Researcher: The target is 4a-hydroxytetrahydrobiopterin dehydratase from an Actinomycetes bacterium: MSSAAPLSHEVIDAALADSPWVRDGDVMTLTKTCGSFPESLGFVVAVGAIAESLDHHPDIAIAYTKVTLRVSTHDAGALTEKDLELAARVDKLA

The starting binder is a nanobody, numbered sequentially along its chain: DVQLQASGGGSVQAGGSLRLSCVASQNISSFLFMGWYRQVPGSQRERVALIHKDKKFYAGSVEGRFTISRDNAKNSIYLQMNNLKPEDSAVYYCRAFRKGYYWGQGTQVTVSS

Structure prediction before any mutation:
Amino acid sequence: MSSAAPLSHEVIDAALADSPWVRDGDVMTLTKTCGSFPESLGFVVAVGAIAESLDHHPDIAIAYTKVTLRVSTHDAGALTEKDLELAARVDKLA
Amino acid sequence: DVQLQASGGGSVQAGGSLRLSCVASQNISSFLFMGWYRQVPGSQRERVALIHKDKKFYAGSVEGRFTISRDNAKNSIYLQMNNLKPEDSAVYYCRAFRKGYYWGQGTQVTVSS
């Protein structure tokens, strides 16, 4: 059960100013091109570990060396602290 | 690393007031936003108030009764809680964001009817 309240787009955009994540409506997206297919799989596994520890999971797509992550807080119908926490943790993987 | 020290909790009768304080170990002007959260046993923490620059945001249940404020010179944020109700009883936490989240220790607020 999520009790997280929505964050305004203004707050989200400010938080993403120094981040490779991009907001489009109520979804945050990250696209990463990895150096090889094994590297893209390794990145996905690392993201999966973060998502599991936060109990908050993005949609993940792999196209060869390109990984796309999309995250939103579905229970809130909006972006919340949960989305920002995931993004901040993923950004530290670099 | 950032440390946040929350204080000002206590017991009060319904209709009363309390003021919570949160002092940061670093210059608070460097944070993107700060806020107050509360938690009752058995529930997740819920956001009560948030301050981003000069803009303030409140949960509907406290709007009009609670006021968040910031004093950059004292590296502090505050939560003025007026017209307190028993349902405001909770442990209150301050939180800050700068490339990640930081939590303060909780301070208990108990409102008796």

What is the site like?

Modeller: It is mostly helical, taking in target residues E10, V11, A14, A15 and A17 on one stretch and E81, L84, E85, A88 and K92 on another. Loop residues M1, A5 to S8 and D18 complete it. Every structure and binding outcome here comes from computer prediction rather than measurement. The starting nanobody has no reliable pose.

Researcher: What does L32K do in the binder's CDR1?

Modeller: It gives a predicted gain. The nanobody now takes a defined pose, with K32 lying against the target's A14 and forming a salt bridge with D18. Lysine plausibly suits this spot because its carbon chain can cover alanine while its charged tip reaches aspartate. This design becomes the template, the best so far, on which the next substitution is made.

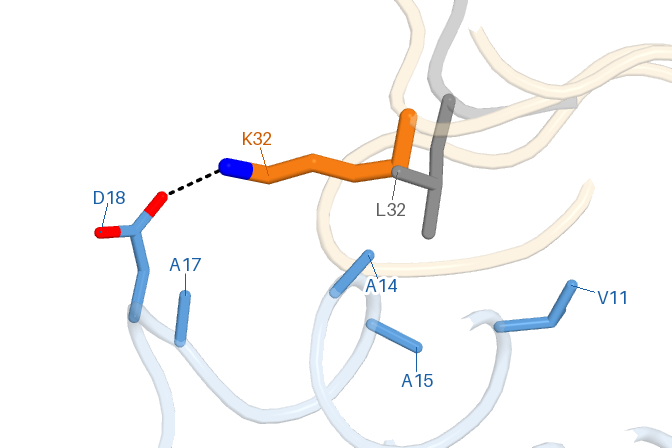
L32K near target V11, A14, A15 and D18, with the old side chain gray, the new one orange and target residues blue. In every panel, a dashed line is a polar contact in that particular model; the text follows the consensus of the predictions, so the two can differ.

Researcher: And Y101F, in CDR3?

Modeller: Predicted binding is much stronger. Both rings rest against the target's E81, L84 and E85, and the binder's K32 now also reaches A15. Only a hydroxyl is removed, so perhaps a wholly nonpolar ring sits better against leucine and the carbon stems of the glutamates. F101 joins K32 in the template.

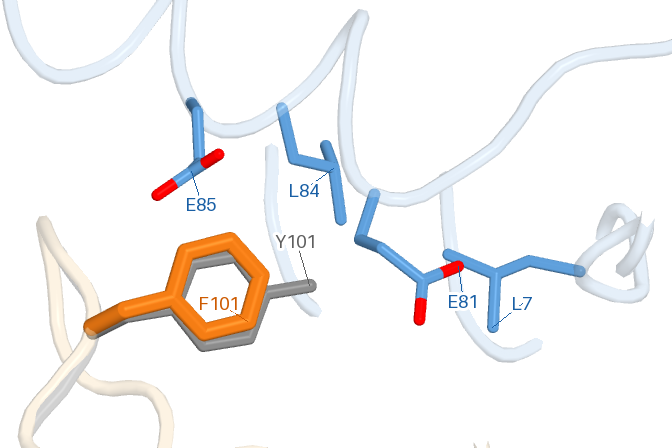
Y101F with target L7, E81, L84 and E85.

Researcher: How does F101H fare?

Modeller: It brings a large predicted loss. The fit against the target's E81, L84 and E85 gives way to an uncertain pose. Histidine is aromatic, but probably too small and polar to replace phenylalanine here. F101 stays.

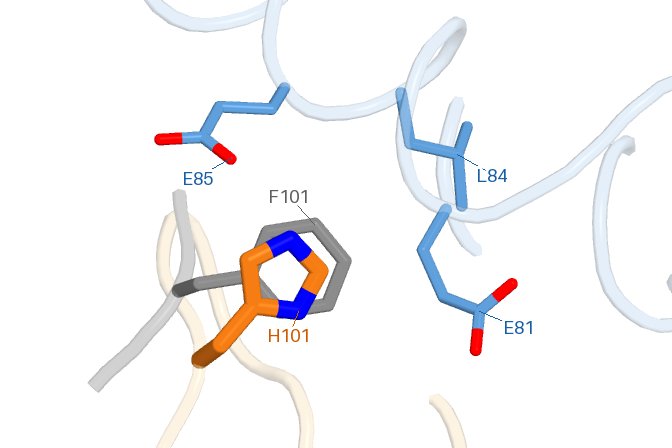
F101H beside target E81, L84 and E85.

Researcher: What about K32Y, back in CDR1?

Modeller: Predicted binding is weaker. Tyrosine still covers the target's A14 and A15, and the binder's F97 picks up L84, but the salt bridge to D18 becomes a hydrogen bond. A neutral hydroxyl seems a poorer partner for that aspartate, and the template keeps lysine.

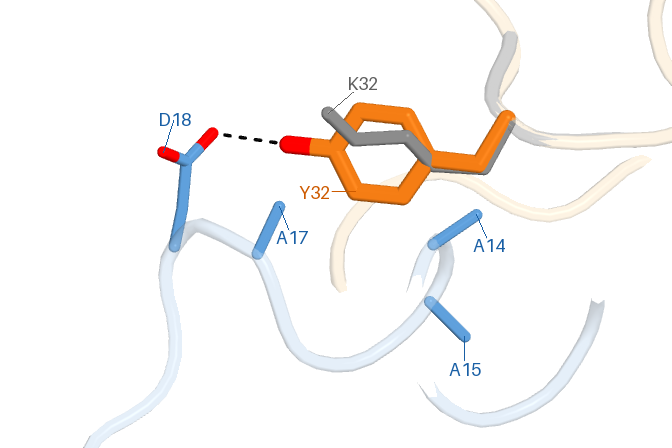
K32Y with target A14, A15, A17 and D18.

Researcher: What happens with F101R?

Modeller: The predicted loss is large, and no dependable pose remains. Arginine might look a natural match for the target's E81 and E85, but phenylalanine also lies against L84. I infer that this position needs nonpolar surface more than a complementary charge. The template is unchanged.

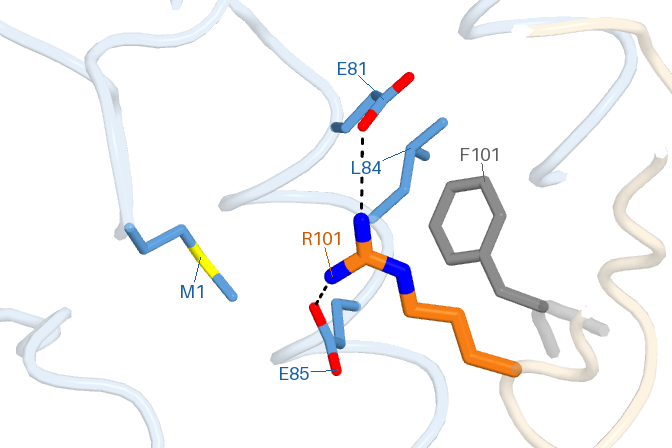
F101R near target M1, E81, L84 and E85.

Researcher: And K99R, also in CDR3?

Modeller: Predicted binding is about the same. Lysine only grazes the target's D18, A88 and K92, while arginine settles against D18 without a salt bridge. That extra contact brings no evident benefit, so K99 remains.

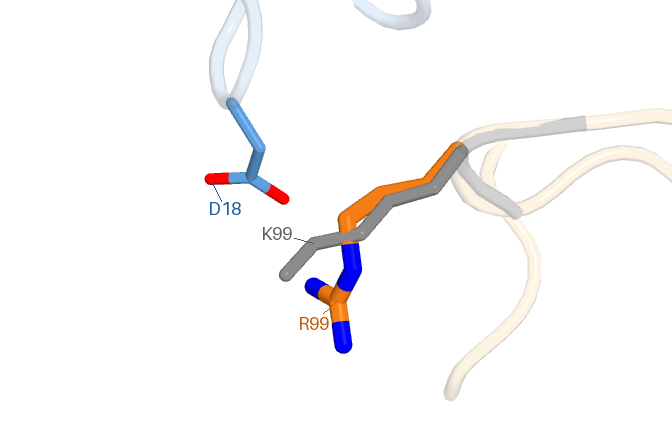
K99R beside target D18.

Researcher: In CDR2, what does F57V do?

Modeller: It leaves predicted binding essentially unchanged. Phenylalanine rests on the target's V11, whereas the shorter valine makes no lasting contact. Meanwhile the binder's K99 moves against D18. Either the ring contributes little or that shift compensates. The template retains F57.

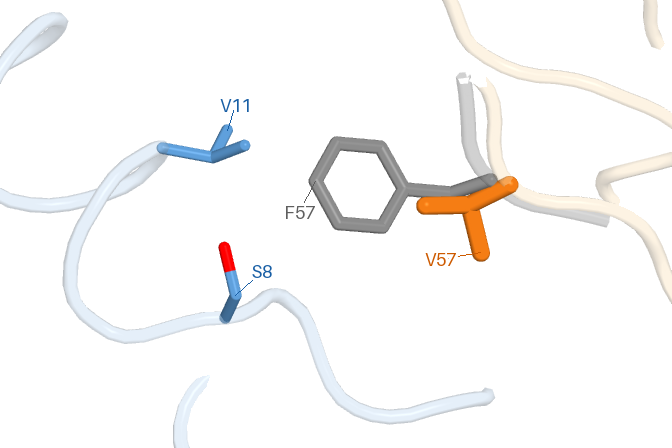
F57V with target S8 and V11.

Researcher: How about F97I in CDR3?

Modeller: Predicted binding is far weaker. F97 lies against the target's A15, and with isoleucine the nanobody cannot be placed with confidence. Both side chains are hydrophobic, so the ring's size or flat shape probably matters. F97 stays.

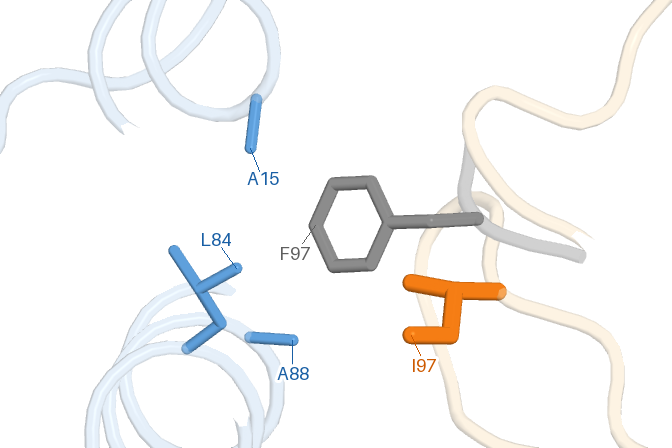
F97I near target A15, L84 and A88.

Researcher: What comes of F101N?

Modeller: A large predicted loss, with the pose again unresolved. Asparagine's short, polar side chain offers little to replace a ring spanning the target's E81, L84 and E85. Together with histidine and arginine, it suggests that polarity is unwelcome here. The template keeps F101.

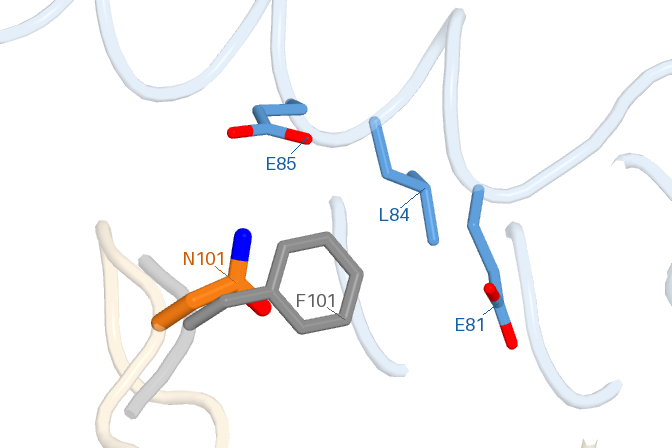
F101N with target E81, L84 and E85.

Researcher: And the substitution K32G?

Modeller: Predicted binding is much weaker. Glycine only brushes the target's A14, giving up A15 and the D18 salt bridge. The binder's H52 shifts from V11 to A14, its K55 loses a salt bridge with E10, and its F97 picks up A88. These changes suggest that K32, which stays, helps position the other loops.

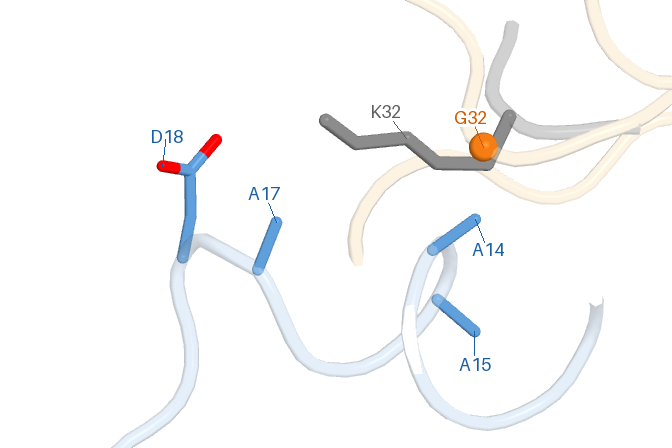
K32G near target A14, A15, A17 and D18.

Researcher: What does K32L do, restoring the starting residue?

Modeller: It produces a large predicted loss. Leucine touches the target's A14 and A15 but cannot pair with D18, and the binder's H52 comes away from E10. Covering the alanines is apparently not enough, even with F101 present. Lysine is retained.

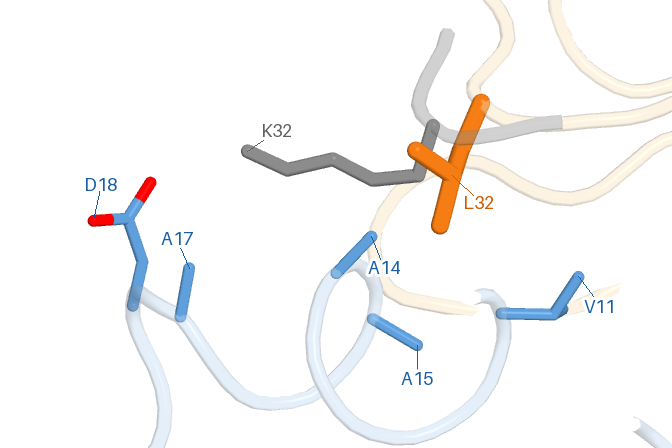
K32L with target V11, A14, A15 and D18.

Researcher: Next, F97L?

Modeller: Predicted binding is far weaker. With leucine replacing the ring on the target's A15, no convincing pose emerges. Leucine branches farther from the backbone than isoleucine, so branching position alone is unlikely to be the problem. The template holds on to F97.

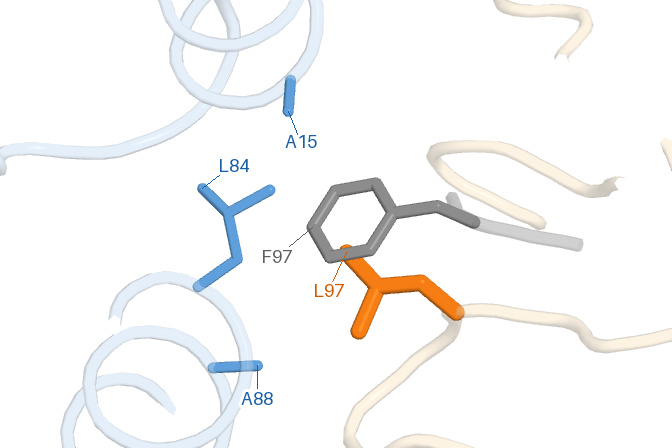
F97L beside target A15, L84 and A88.

Researcher: How does K32M compare with the template?

Modeller: It is a predicted loss, though milder than with leucine. Methionine keeps the target's A14 and A15 but lacks the D18 salt bridge. The binder's F97 gains L84 and its K99 gains D18, which may soften the loss. Since methionine resembles lysine in shape, this points to the value of the charge. K32 stays.

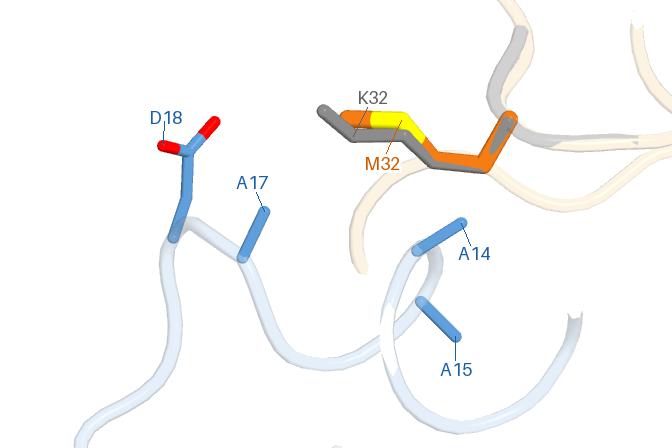
K32M near target A14, A15, A17 and D18.

Researcher: What about L50G in CDR2?

Modeller: The result is a large predicted loss. L50 makes only light contact with the target's L7 and V11, and glycine has no steady contact. The binder's F33 also loses L84, so leucine may matter by supporting neighbouring side chains. It remains in the template.

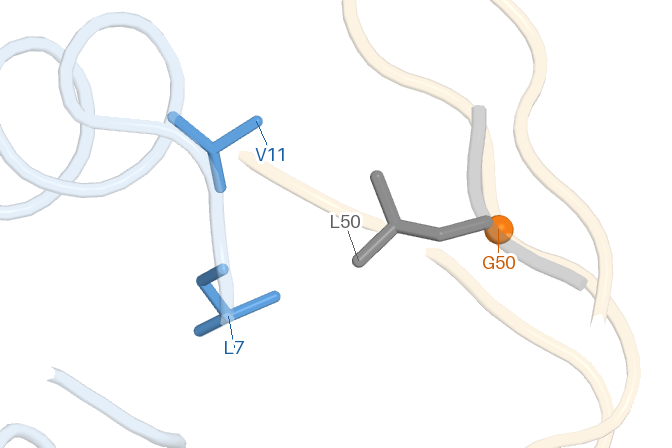
L50G with target L7 and V11.

Researcher: And F33T in CDR1?

Modeller: Predicted binding is much weaker. F33 spans the target's V11 and L84, linking the two helical stretches, and with threonine there is no trustworthy pose. A small polar residue presumably cannot bridge those hydrophobic side chains. F33 is kept.

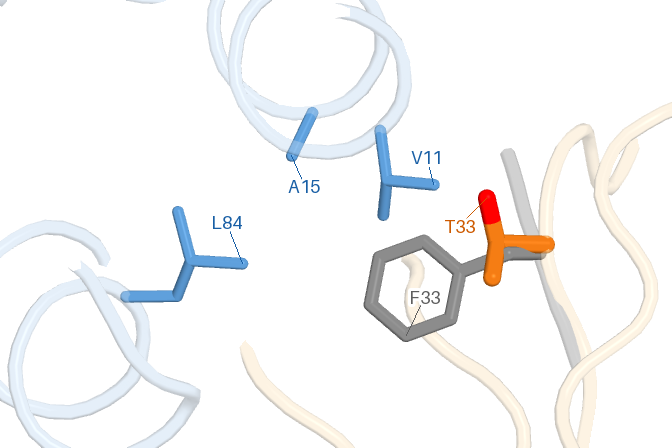
F33T, laid onto the template's pose, with target V11, A15 and L84.

Researcher: What does the trial of L50Y show?

Modeller: A large predicted loss. Tyrosine sits more firmly against the target's L7 than leucine does, but the binder's F57 loses V11. That lost contact is an incomplete explanation, since F57V gives it up at no apparent cost. With glycine also disfavored, position 50 seems to need a moderate size, and L50 stays.

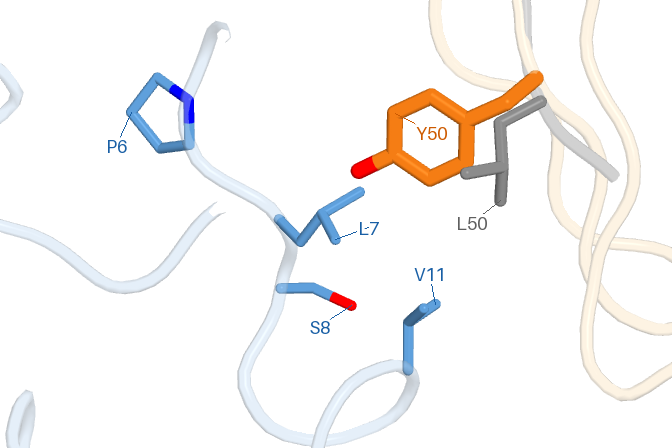
L50Y near target P6, L7, S8 and V11.

Researcher: How does R95L fare in CDR3?

Modeller: Predicted binding holds roughly level. Arginine's salt bridge with the target's E85 disappears, and leucine makes no stable contact. Elsewhere the binder's F97 gains L84 while its H52 loses V11. This salt bridge appears dispensable, though the template keeps R95.

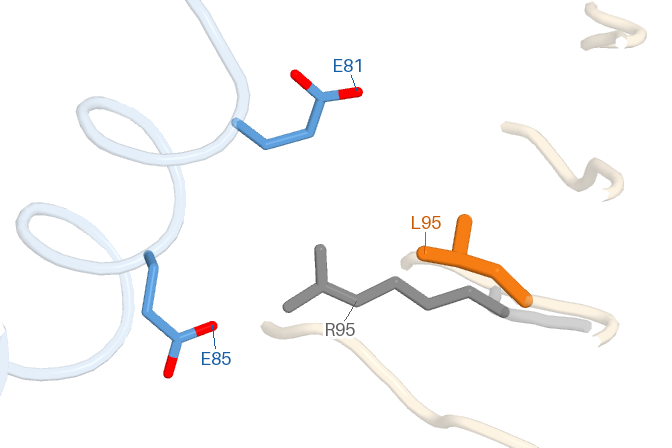
R95L with target E81 and E85.

Researcher: And F97V?

Modeller: Predicted binding is far weaker, and the pose becomes uncertain. Valine offers much less surface than the ring that meets the target's A15. As isoleucine and leucine fare similarly, hydrophobicity alone seems insufficient. F97 remains.

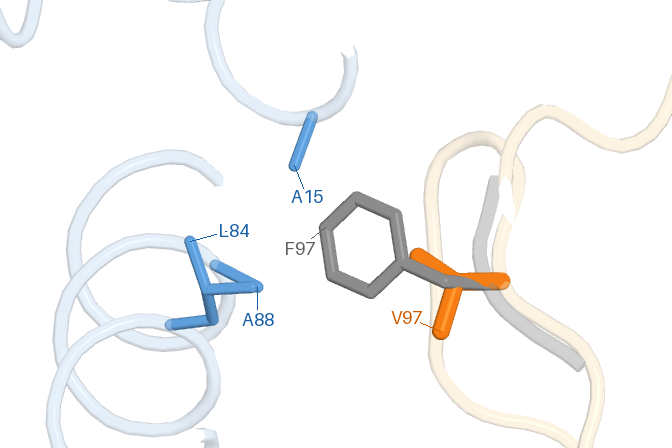
F97V, overlaid on the template's pose, near target A15, L84 and A88.

Researcher: What does G100E do in CDR3?

Modeller: It yields a predicted gain. Glycine just skims the target's A88, whereas glutamate forms a salt bridge with K92. The binder's F57 also picks up S8. The likely benefit is a new charge pair with a basic residue on an otherwise largely acidic and nonpolar site. E100 enters the template.

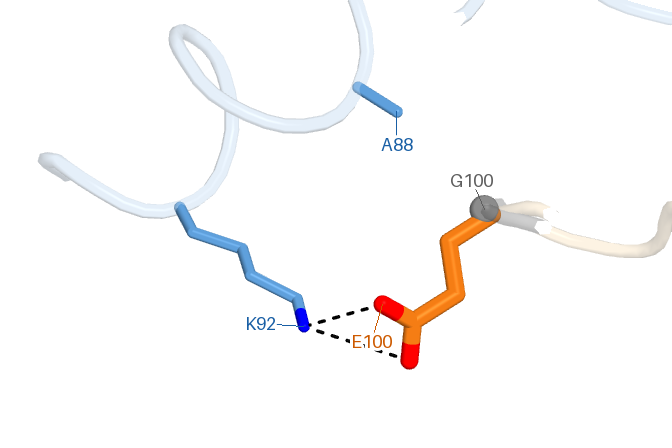
G100E beside target A88 and K92.

Researcher: Which design is best overall?

Modeller: The one combining L32K, Y101F and G100E. Its predicted binding is far stronger than the starting nanobody's, and its interface is modelled with confidence.

Its sequence is: DVQLQASGGGSVQAGGSLRLSCVASQNISSFKFMGWYRQVPGSQRERVALIHKDKKFYAGSVEGRFTISRDNAKNSIYLQMNNLKPEDSAVYYCRAFRKEFYWGQGTQVTVSS

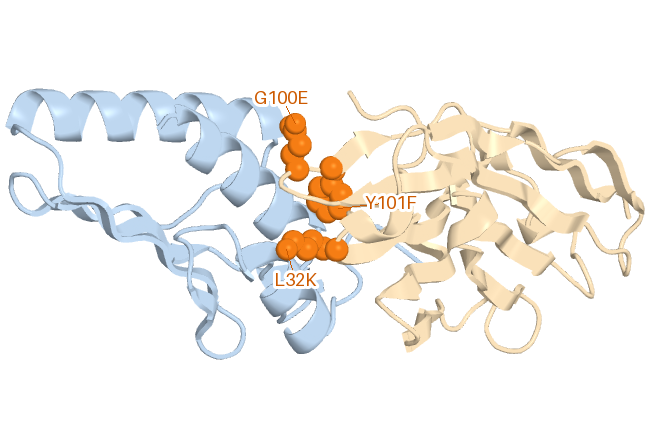
The whole final complex, with the target pale blue, the binder pale orange and the side chains from L32K, Y101F and G100E as orange spheres.

Researcher: So what does this target want from a binder?

Modeller: The predictions favor a nonpolar centre with well-placed charges around it. Three binder phenylalanines appear to carry that centre: F33 across the target's V11 and L84, F97 on A15, and F101 against E81, L84 and E85. Binder L50, beside V11, does best as a medium-sized hydrophobic residue. For charges, the predictions favor lysine at binder position 32, covering A14 and A15 while pairing with D18, and glutamate at 100, pairing with K92.

The modelled interface also includes the binder's framework residues Y37, hydrogen bonding to E81, and R47, which pairs with E81, touches L7 and hydrogen bonds to the backbone of A5 and P6. In CDR2, H52 rests on E10 and V11, and K55 pairs with E10. None of these four is varied, so their importance is untested. Binder positions 57, 95 and 99 each tolerate the one substitution tried.

The predictions argue against polar or charged side chains at 101, branched aliphatic ones at 97, threonine at 33, glycine or tyrosine at 50, and giving up the positive charge at 32.